# Variants of a nanobody against *Archaeoglobus fulgidus* SRP19

The target was the signal recognition particle 19 kDa protein (SRP19) of *Archaeoglobus fulgidus*: MKECVVWTVNLDSKKSRAEGRRIPRRFAVPNVKLHELVEACKELGLKFRAEEKKYPKSWWEEGGRVVVEKRGTKTKLMIELARKIAEIREQKREQKKDKKKKKK

The starting binder was a nanobody (VHH) of 125 residues: DVQLVESGGGLVQPGGSLRLSCAASGFTLSDYDNGWFRQAPGKEREFIGAIFPGNDSLYYAVSEKGRFTISRDNSKNTLYLQMNSLRPEDTAVYYCAAVSKYSARDIFNGRMDYWGQGTLVTVSS

This is the structural model for those sequences.
Amino acid sequence: MKECVVWTVNLDSKKSRAEGRRIPRRFAVPNVKLHELVEACKELGLKFRAEEKKYPKSWWEEGGRVVVEKRGTKTKLMIELARKIAEIREQKREQKKDKKKKKK
Amino acid sequence: DVQLVESGGGLVQPGGSLRLSCAASGFTLSDYDNGWFRQAPGKEREFIGAIFPGNDSLYYAVSEKGRFTISRDNSKNTLYLQMNSLRPEDTAVYYCAAVSKYSARDIFNGRMDYWGQGTLVTVSS
């Protein structure tokens, strides 16, 4: 089974390519957190190992990486992960709206 | 009766190794996110890492160059923490925990459904 390494900065629209972004900005998501990348891997059914680590060119920021099974190309996988993160964020916003409606 | 019981703690020299066990009863560990935490004297509880249902995916909160390894034996309903190259700073009470709702945020924030009572690890020369 082939694996690849995906860093939170690889998917982050707030990062330049020099800072570590590895997908086009139009597909990226702002301020990616490791727990979001982990949750995306879980929802996609991917086997992974996550580590909190500082990215070399952004060592002062929180972040991390997953070593994850490769399905298709690394670029396609990264775009899929970013899309899933955006999707989960939207789901959480809808759940928050529902809790507000029930609370009086 | 849900219970998590840690064992394997004790006194160990710097550079030594210990394997902690966490035996679960009353529920199936592999249906839950399972985690290891520790609390040193006078400090807040610290998340070490987790193992997830299904394919045994892993999360390590602090990467100490691979010194700690989490595993689970589903036939024994037991979670393990292998600790190598131990340092005095690793002295703490170690806890296992489980959470049934599969939210990565909850485990990272230490919001767990079940906690063990803890096992003391002392690393001292």

The site comprised a target helix bearing L34, H35, V38, E39 and K42, a loop from G45 to K47, and a strand from F48 to E52, followed by K53. In the starting design, the binder's L58 and Y60 formed backbone hydrogen bonds with the strand, its F52 and Y59 lay between strand and helix, and its N55 met the loop. CDR3 rested against the helix, and D33 in CDR1 formed a salt bridge with target K42.

All structures and verdicts on binding presented here came from calculation, and none from experiment. Each mutant was built on the best design so far, the incumbent, and compared with it. Residues belong to the binder unless assigned to the target, and numbering is sequential along each chain rather than by an antibody scheme.

## Y102G+A104V

The CDR3 mutant Y102G+A104V came out ahead in the prediction and became the incumbent. A104 had touched only target H35, whereas valine's branched side chain covered the target's H35, V38 and E39, with a backbone hydrogen bond to the last. Y102 had merely grazed the helix, while the glycine backbone bonded to target K42. A closer fit to the helix may explain the gain, though neither edit can be credited alone.

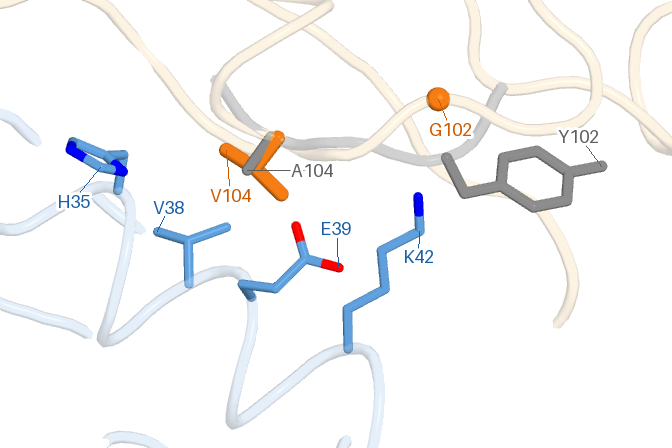
Y102G+A104V beside target H35, V38, E39 and K42, with old side chains in gray, new ones in orange and target residues in blue. In every panel, a dashed line is a polar contact in that particular model; the description keeps to bonds found in a majority of the models.

## N55Y+V104H

N55Y+V104H came out behind the incumbent in the prediction. In CDR2, tyrosine lay against target L46 and K47 without the hydrogen bonds that asparagine had made to them. H104 left the helix for target K99, and the binder moved on the site. Either larger side chain may have been hard to accommodate.

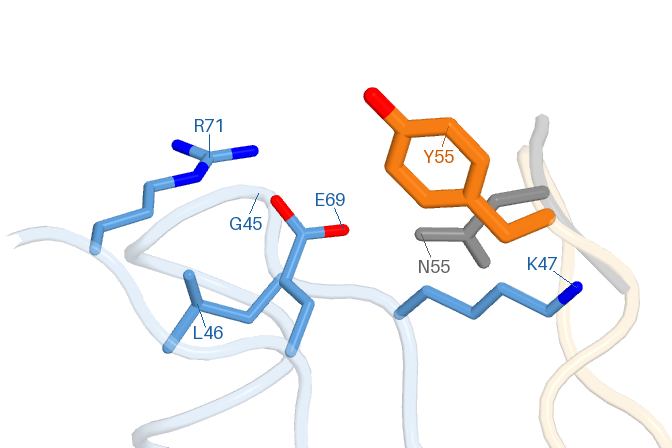
N55Y with target G45, L46, K47, E69 and R71.

## N55W+D56Q

The prediction put N55W+D56Q far behind. Tryptophan bonded to the backbone of target G45 instead of L46, and Q56 lacked the backbone bond that D56 had made to target K47. The binder was displaced, and S57 lost its hydrogen bond to target F48, suggesting that a disturbance at the loop had spread to the strand.

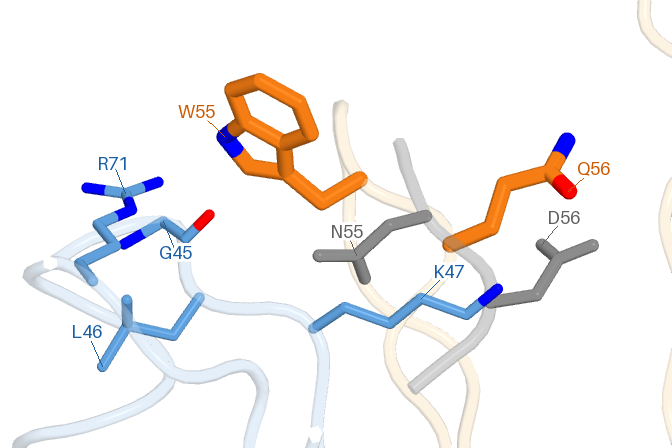
N55W+D56Q with target G45, L46, K47 and R71.

## L58F+V104R

With L58F+V104R, the design fell far behind in the prediction. The binder could not be placed reliably, so no new contacts could be read. L58 had paired with the backbone of target F48 and A50, and V104 had fitted against the helix. Added bulk at either position could have been responsible.

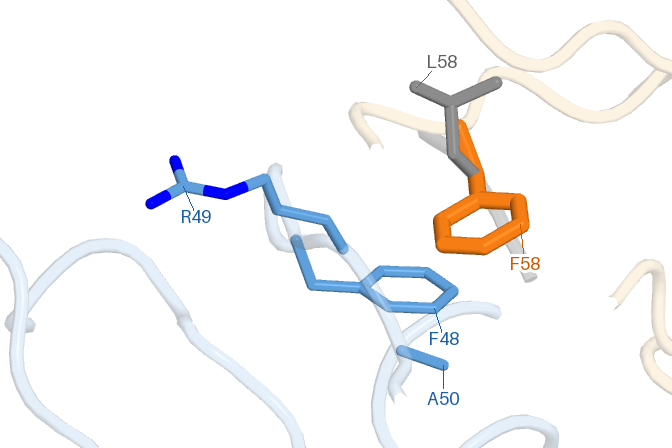
L58F with target F48, R49 and A50.

## F108L

The single CDR3 edit F108L came out ahead in the prediction and was carried forward alongside Y102G+A104V. Phenylalanine had only brushed target E52 in the incumbent, whereas leucine settled against target H35. The gain came despite loss of the bond between G102 and target K42. Removing the rigid aromatic ring may have let CDR3 sit more comfortably.

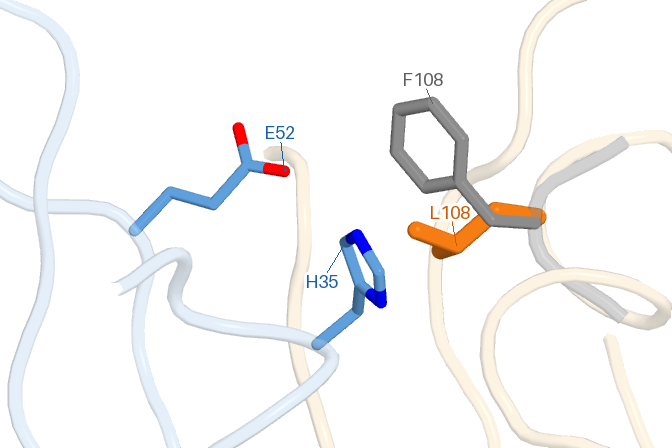
F108L with target H35 and E52.

## R105L

R105L finished about level with the incumbent in the prediction and was not retained. Leucine leaned on target H35 as arginine had, while Y59 lost contact with target V38. This CDR3 position apparently did not need a positive charge.

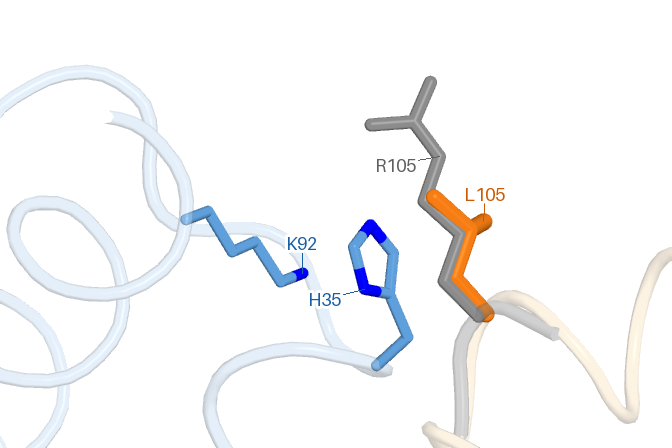
R105L with target H35 and K92.

## G102Y+N109K

For G102Y+N109K the prediction was essentially a tie, and the incumbent stayed. G102 had been only marginally in touch with target K42, and neither the restored tyrosine nor either residue at 109 engaged the target consistently. S57 lost its bond to target L46 without evident cost. Glycine at 102 therefore seemed dispensable in this background.

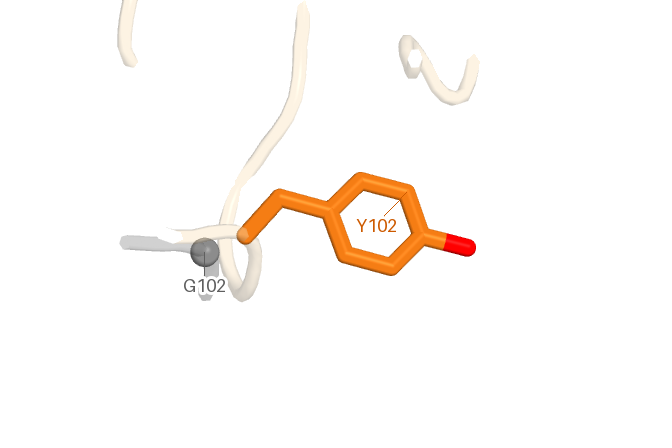
G102Y, with no target residue near enough to be drawn.

## D31S+L108F

D31S+L108F came out behind in the prediction. Position 31, in CDR1, made no lasting contact as either residue, while the returning phenylalanine traded target H35 for a glancing touch on target E52. Framework K65 also came near the like-charged target K53. The earlier single edit at 108 makes L108F the likelier cause.

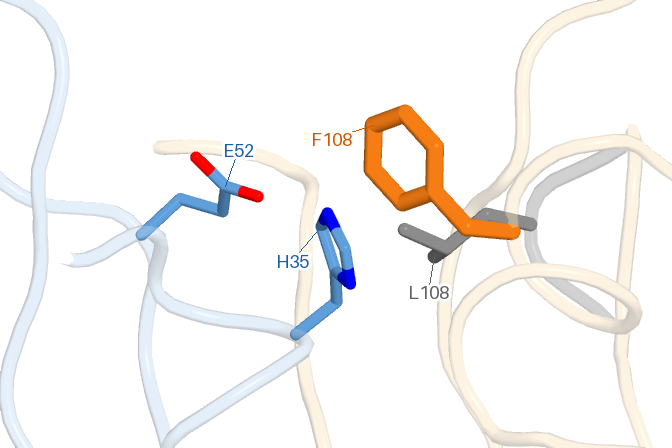
L108F with target H35 and E52.

## V104A+L108F

In the prediction, V104A+L108F ended slightly behind. Alanine still touched target H35 and V38 and kept the backbone bond to target E39, but no longer nestled against that residue. F108 again lost target H35. The bond from G102 to target K42 returned, which may have softened the loss.

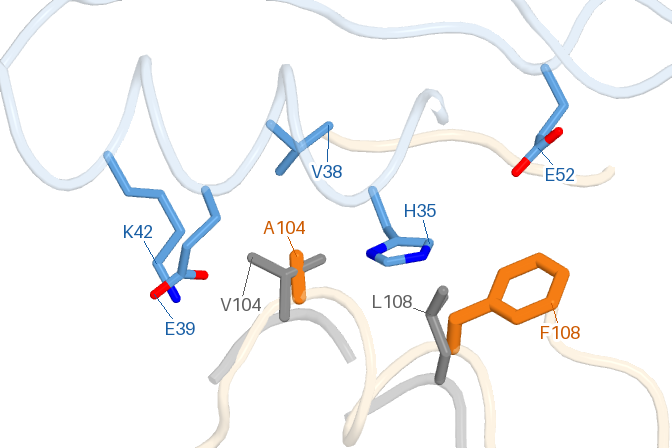
V104A+L108F with target H35, V38, E39, K42 and E52.

## R105L+L108E

R105L+L108E drew roughly level in the prediction, leaving the incumbent in place. L105 maintained contact with target H35, which E108 scarcely reached, and Y59 lost its hydrogen bond to target E52. Tolerance of glutamate suggested that F108L had helped more by removing phenylalanine than by adding a hydrophobic contact.

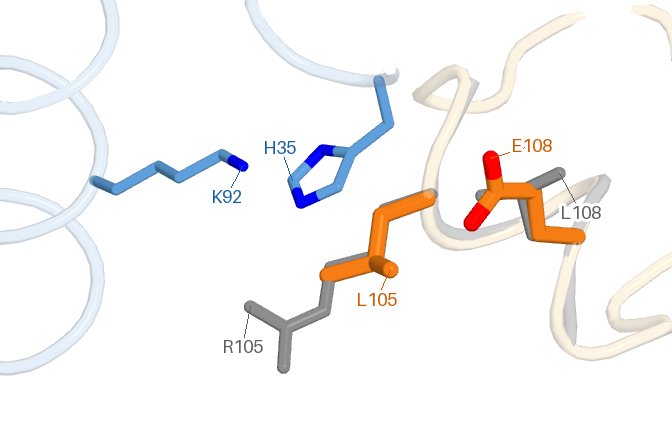
R105L+L108E with target H35 and K92.

## S57D+V104Y

S57D+V104Y came out far behind in the prediction, and the model gave no dependable arrangement of the complex. In CDR2, S57 had hydrogen-bonded to the backbone of target L46 and F48. Aspartate cannot donate a hydrogen bond as the serine hydroxyl does, and tyrosine at 104 may have crowded the helix, but these possibilities could not be separated.

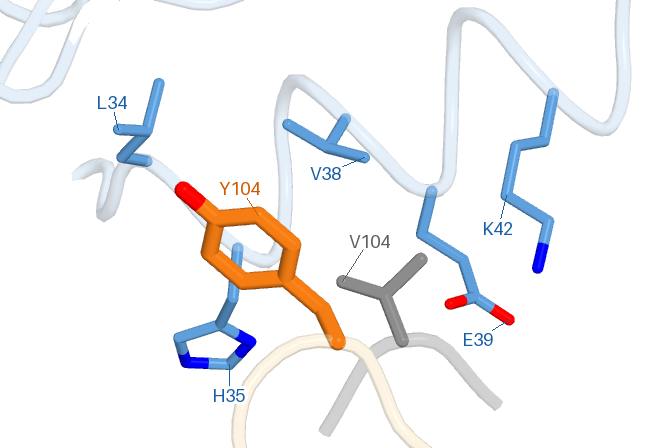
V104Y with target L34, H35, V38, E39 and K42.

## N55Y+Y59I

The CDR2 mutant N55Y+Y59I landed far behind in the prediction. Y59 had spanned the target's L34, V38, A50 and E52 and hydrogen-bonded to that glutamate. Isoleucine, shorter and without a hydroxyl, met target V38, F48 and W60 instead. Y55 touched target G45 and made none of asparagine's hydrogen bonds, so both edits removed polar contacts that probably helped position CDR2.

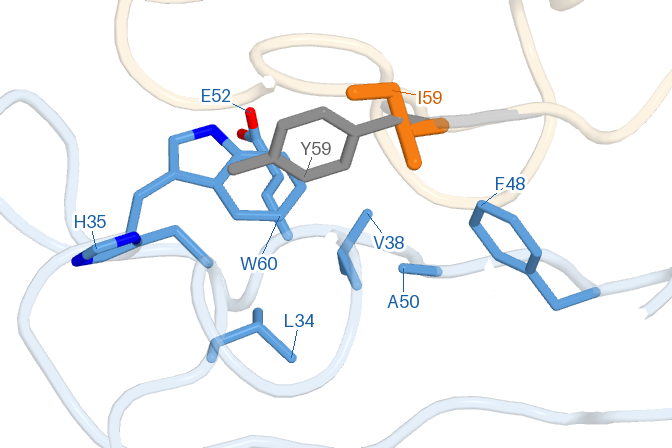
Y59I with target L34, H35, V38, F48, A50, E52 and W60.

## Y59L+S103K

The prediction placed Y59L+S103K behind the incumbent. Leucine kept target A50 and reached target W60, but gave up the helix and the bond to target E52. Position 103 in CDR3 only skimmed target E39 as either serine or lysine. Loss of the tyrosine was thus the more plausible cause, although it was not tested alone.

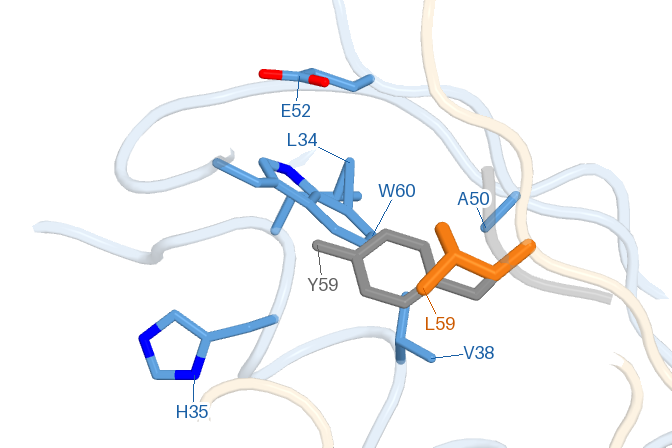
Y59L with target L34, H35, V38, A50, E52 and W60.

## V99I+L108E

V99I+L108E came out neither ahead nor behind in the prediction and was set aside. Position 99 in CDR3 had no persistent target partner before or after. E108 touched target H35 but lay near the similarly charged target E52, to which Y59 no longer bonded. The contacts did not explain why these changes carried no clear cost.

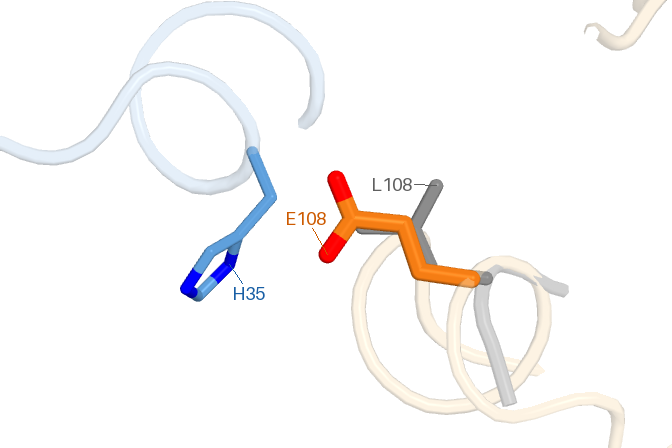
L108E with target H35.

## D56E+R105H

D56E+R105H left the prediction about even, and the incumbent stood. The longer acid at 56 remained at the fringe of target K47. Histidine at 105 rested on target H35, as arginine and leucine had, consistent with a contact that accepts quite different chemistries.

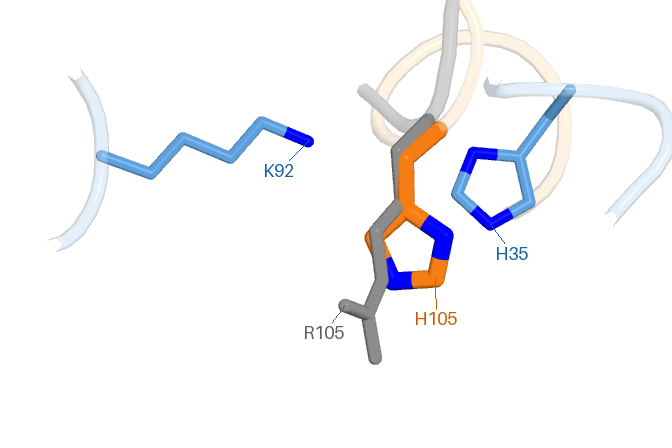
R105H with target H35 and K92.

## S57F+Y59L

Together, S57F+Y59L came out far behind in the prediction. Phenylalanine spread over target G45 to F48 without serine's hydrogen bonds, and L59 retained only target V38 and A50. The binder changed position, and N55 lost its bonds to the target loop. The deficit exceeded that of Y59L+S103K, suggesting that a large nonpolar ring was a poor substitute for the hydroxyl at 57.

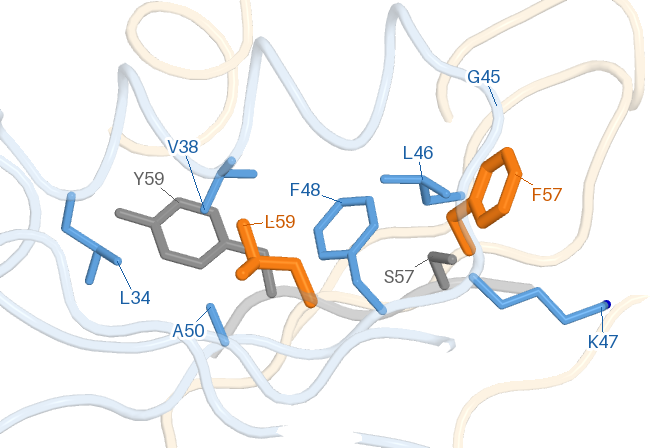
S57F+Y59L with target L34, V38, G45, L46, K47, F48 and A50.

## N55G+V104P

N55G+V104P trailed far behind in the prediction. Glycine let go of the target loop, and a new salt bridge from D56 to target K47 did not make up the deficit. Proline covered the same helix residues as valine but, having no amide hydrogen, lacked the backbone bond to target E39. Y59 and Y60 also lost their bonds to target E52. Either edit could have unsettled the interface.

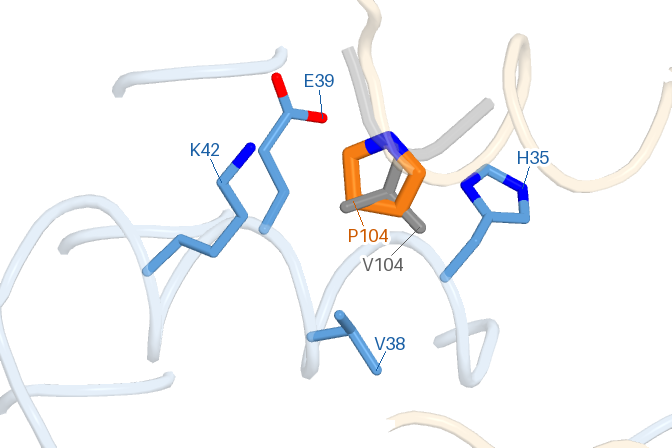
V104P with target H35, V38, E39 and K42.

## V104A

On its own, V104A came out about level in the prediction, so valine stayed. Alanine preserved contact with target H35 and V38 and the backbone bond to target E39, while G102 regained its bond to target K42. Valine's extra methyl groups thus appeared to add little in this background.

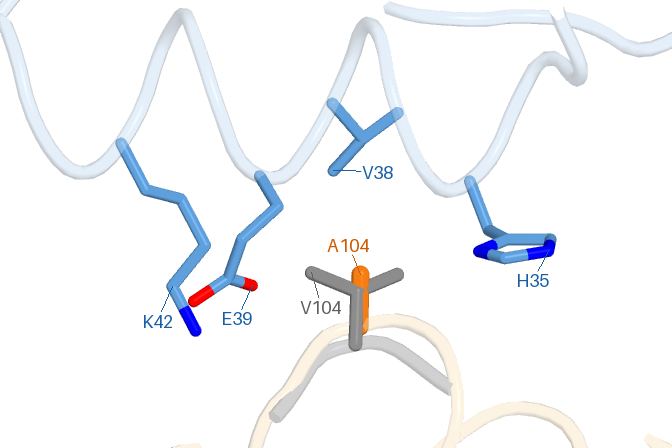
V104A with target H35, V38, E39 and K42.

## P53G+R105L

P53G+R105L came out ahead in the prediction, and both edits were kept. Neither proline nor glycine at 53 held a contact with the target, and L105 touched target H35 as arginine had, so the contacts did not explain the gain. Because R105L alone had tied with the same incumbent, the comparison pointed to P53G, at least alongside L105. Glycine may have allowed the CDR2 backbone to relax.

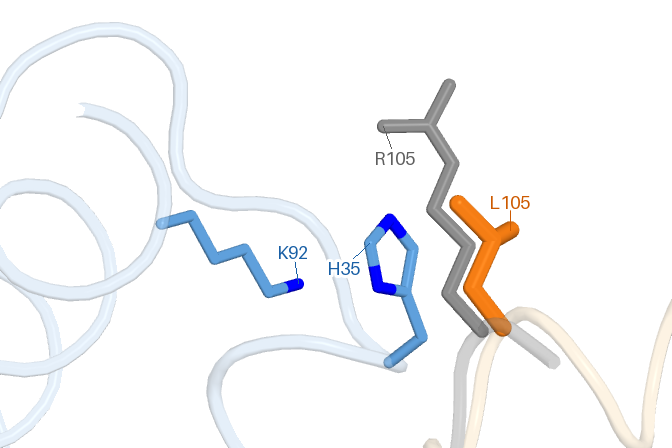
R105L with target H35 and K92.

## P53G+Y102G+A104V+R105L+F108L

The best design overall carried these five edits and came out far ahead of the start in the prediction, with a confidently modelled interface.

Its sequence was: DVQLVESGGGLVQPGGSLRLSCAASGFTLSDYDNGWFRQAPGKEREFIGAIFGGNDSLYYAVSEKGRFTISRDNSKNTLYLQMNSLRPEDTAVYYCAAVSKGSVLDILNGRMDYWGQGTLVTVSS

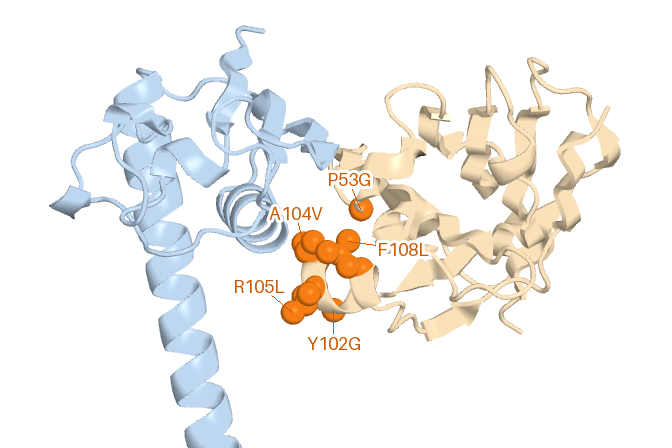
The whole final complex, with the target in pale blue, the binder in pale orange and side chains that differ from the start as orange spheres.

## What the target wants from a binder

The predictions favored an interface carried by CDR2 and the adjoining framework. L58 and Y60 paired with the backbone of the target strand, while the small polar side chains of N55 and S57 bonded to the backbone of target L46 and F48. Tyrosine at 59 offered both a ring spanning helix and strand and a hydroxyl for target E52. F52 against target V38, K42 and F48, and the salt bridge from D33 to target K42, completed this surface, although D33, F52 and Y60 were never varied.

At the target helix, the predictions favored a small residue with a free backbone amide at 104, either valine or alanine. Position 105 accepted arginine, leucine or histidine against target H35. At 108, leucine was preferred to phenylalanine and glutamate was tolerated, and L108 was not among the final design's steady contacts. Glycine at 53 was favored alongside L105, probably through an indirect effect.

The changes to avoid, on these predictions, were aromatic residues or glycine at 55, aspartate or phenylalanine at 57, aliphatic replacements for Y59, and bulky residues or proline at 104, with L58F also suspect. All were tested in pairs, so the warning is firmest at positions 55, 57, 59 and 104, where different pairings repeatedly came out behind.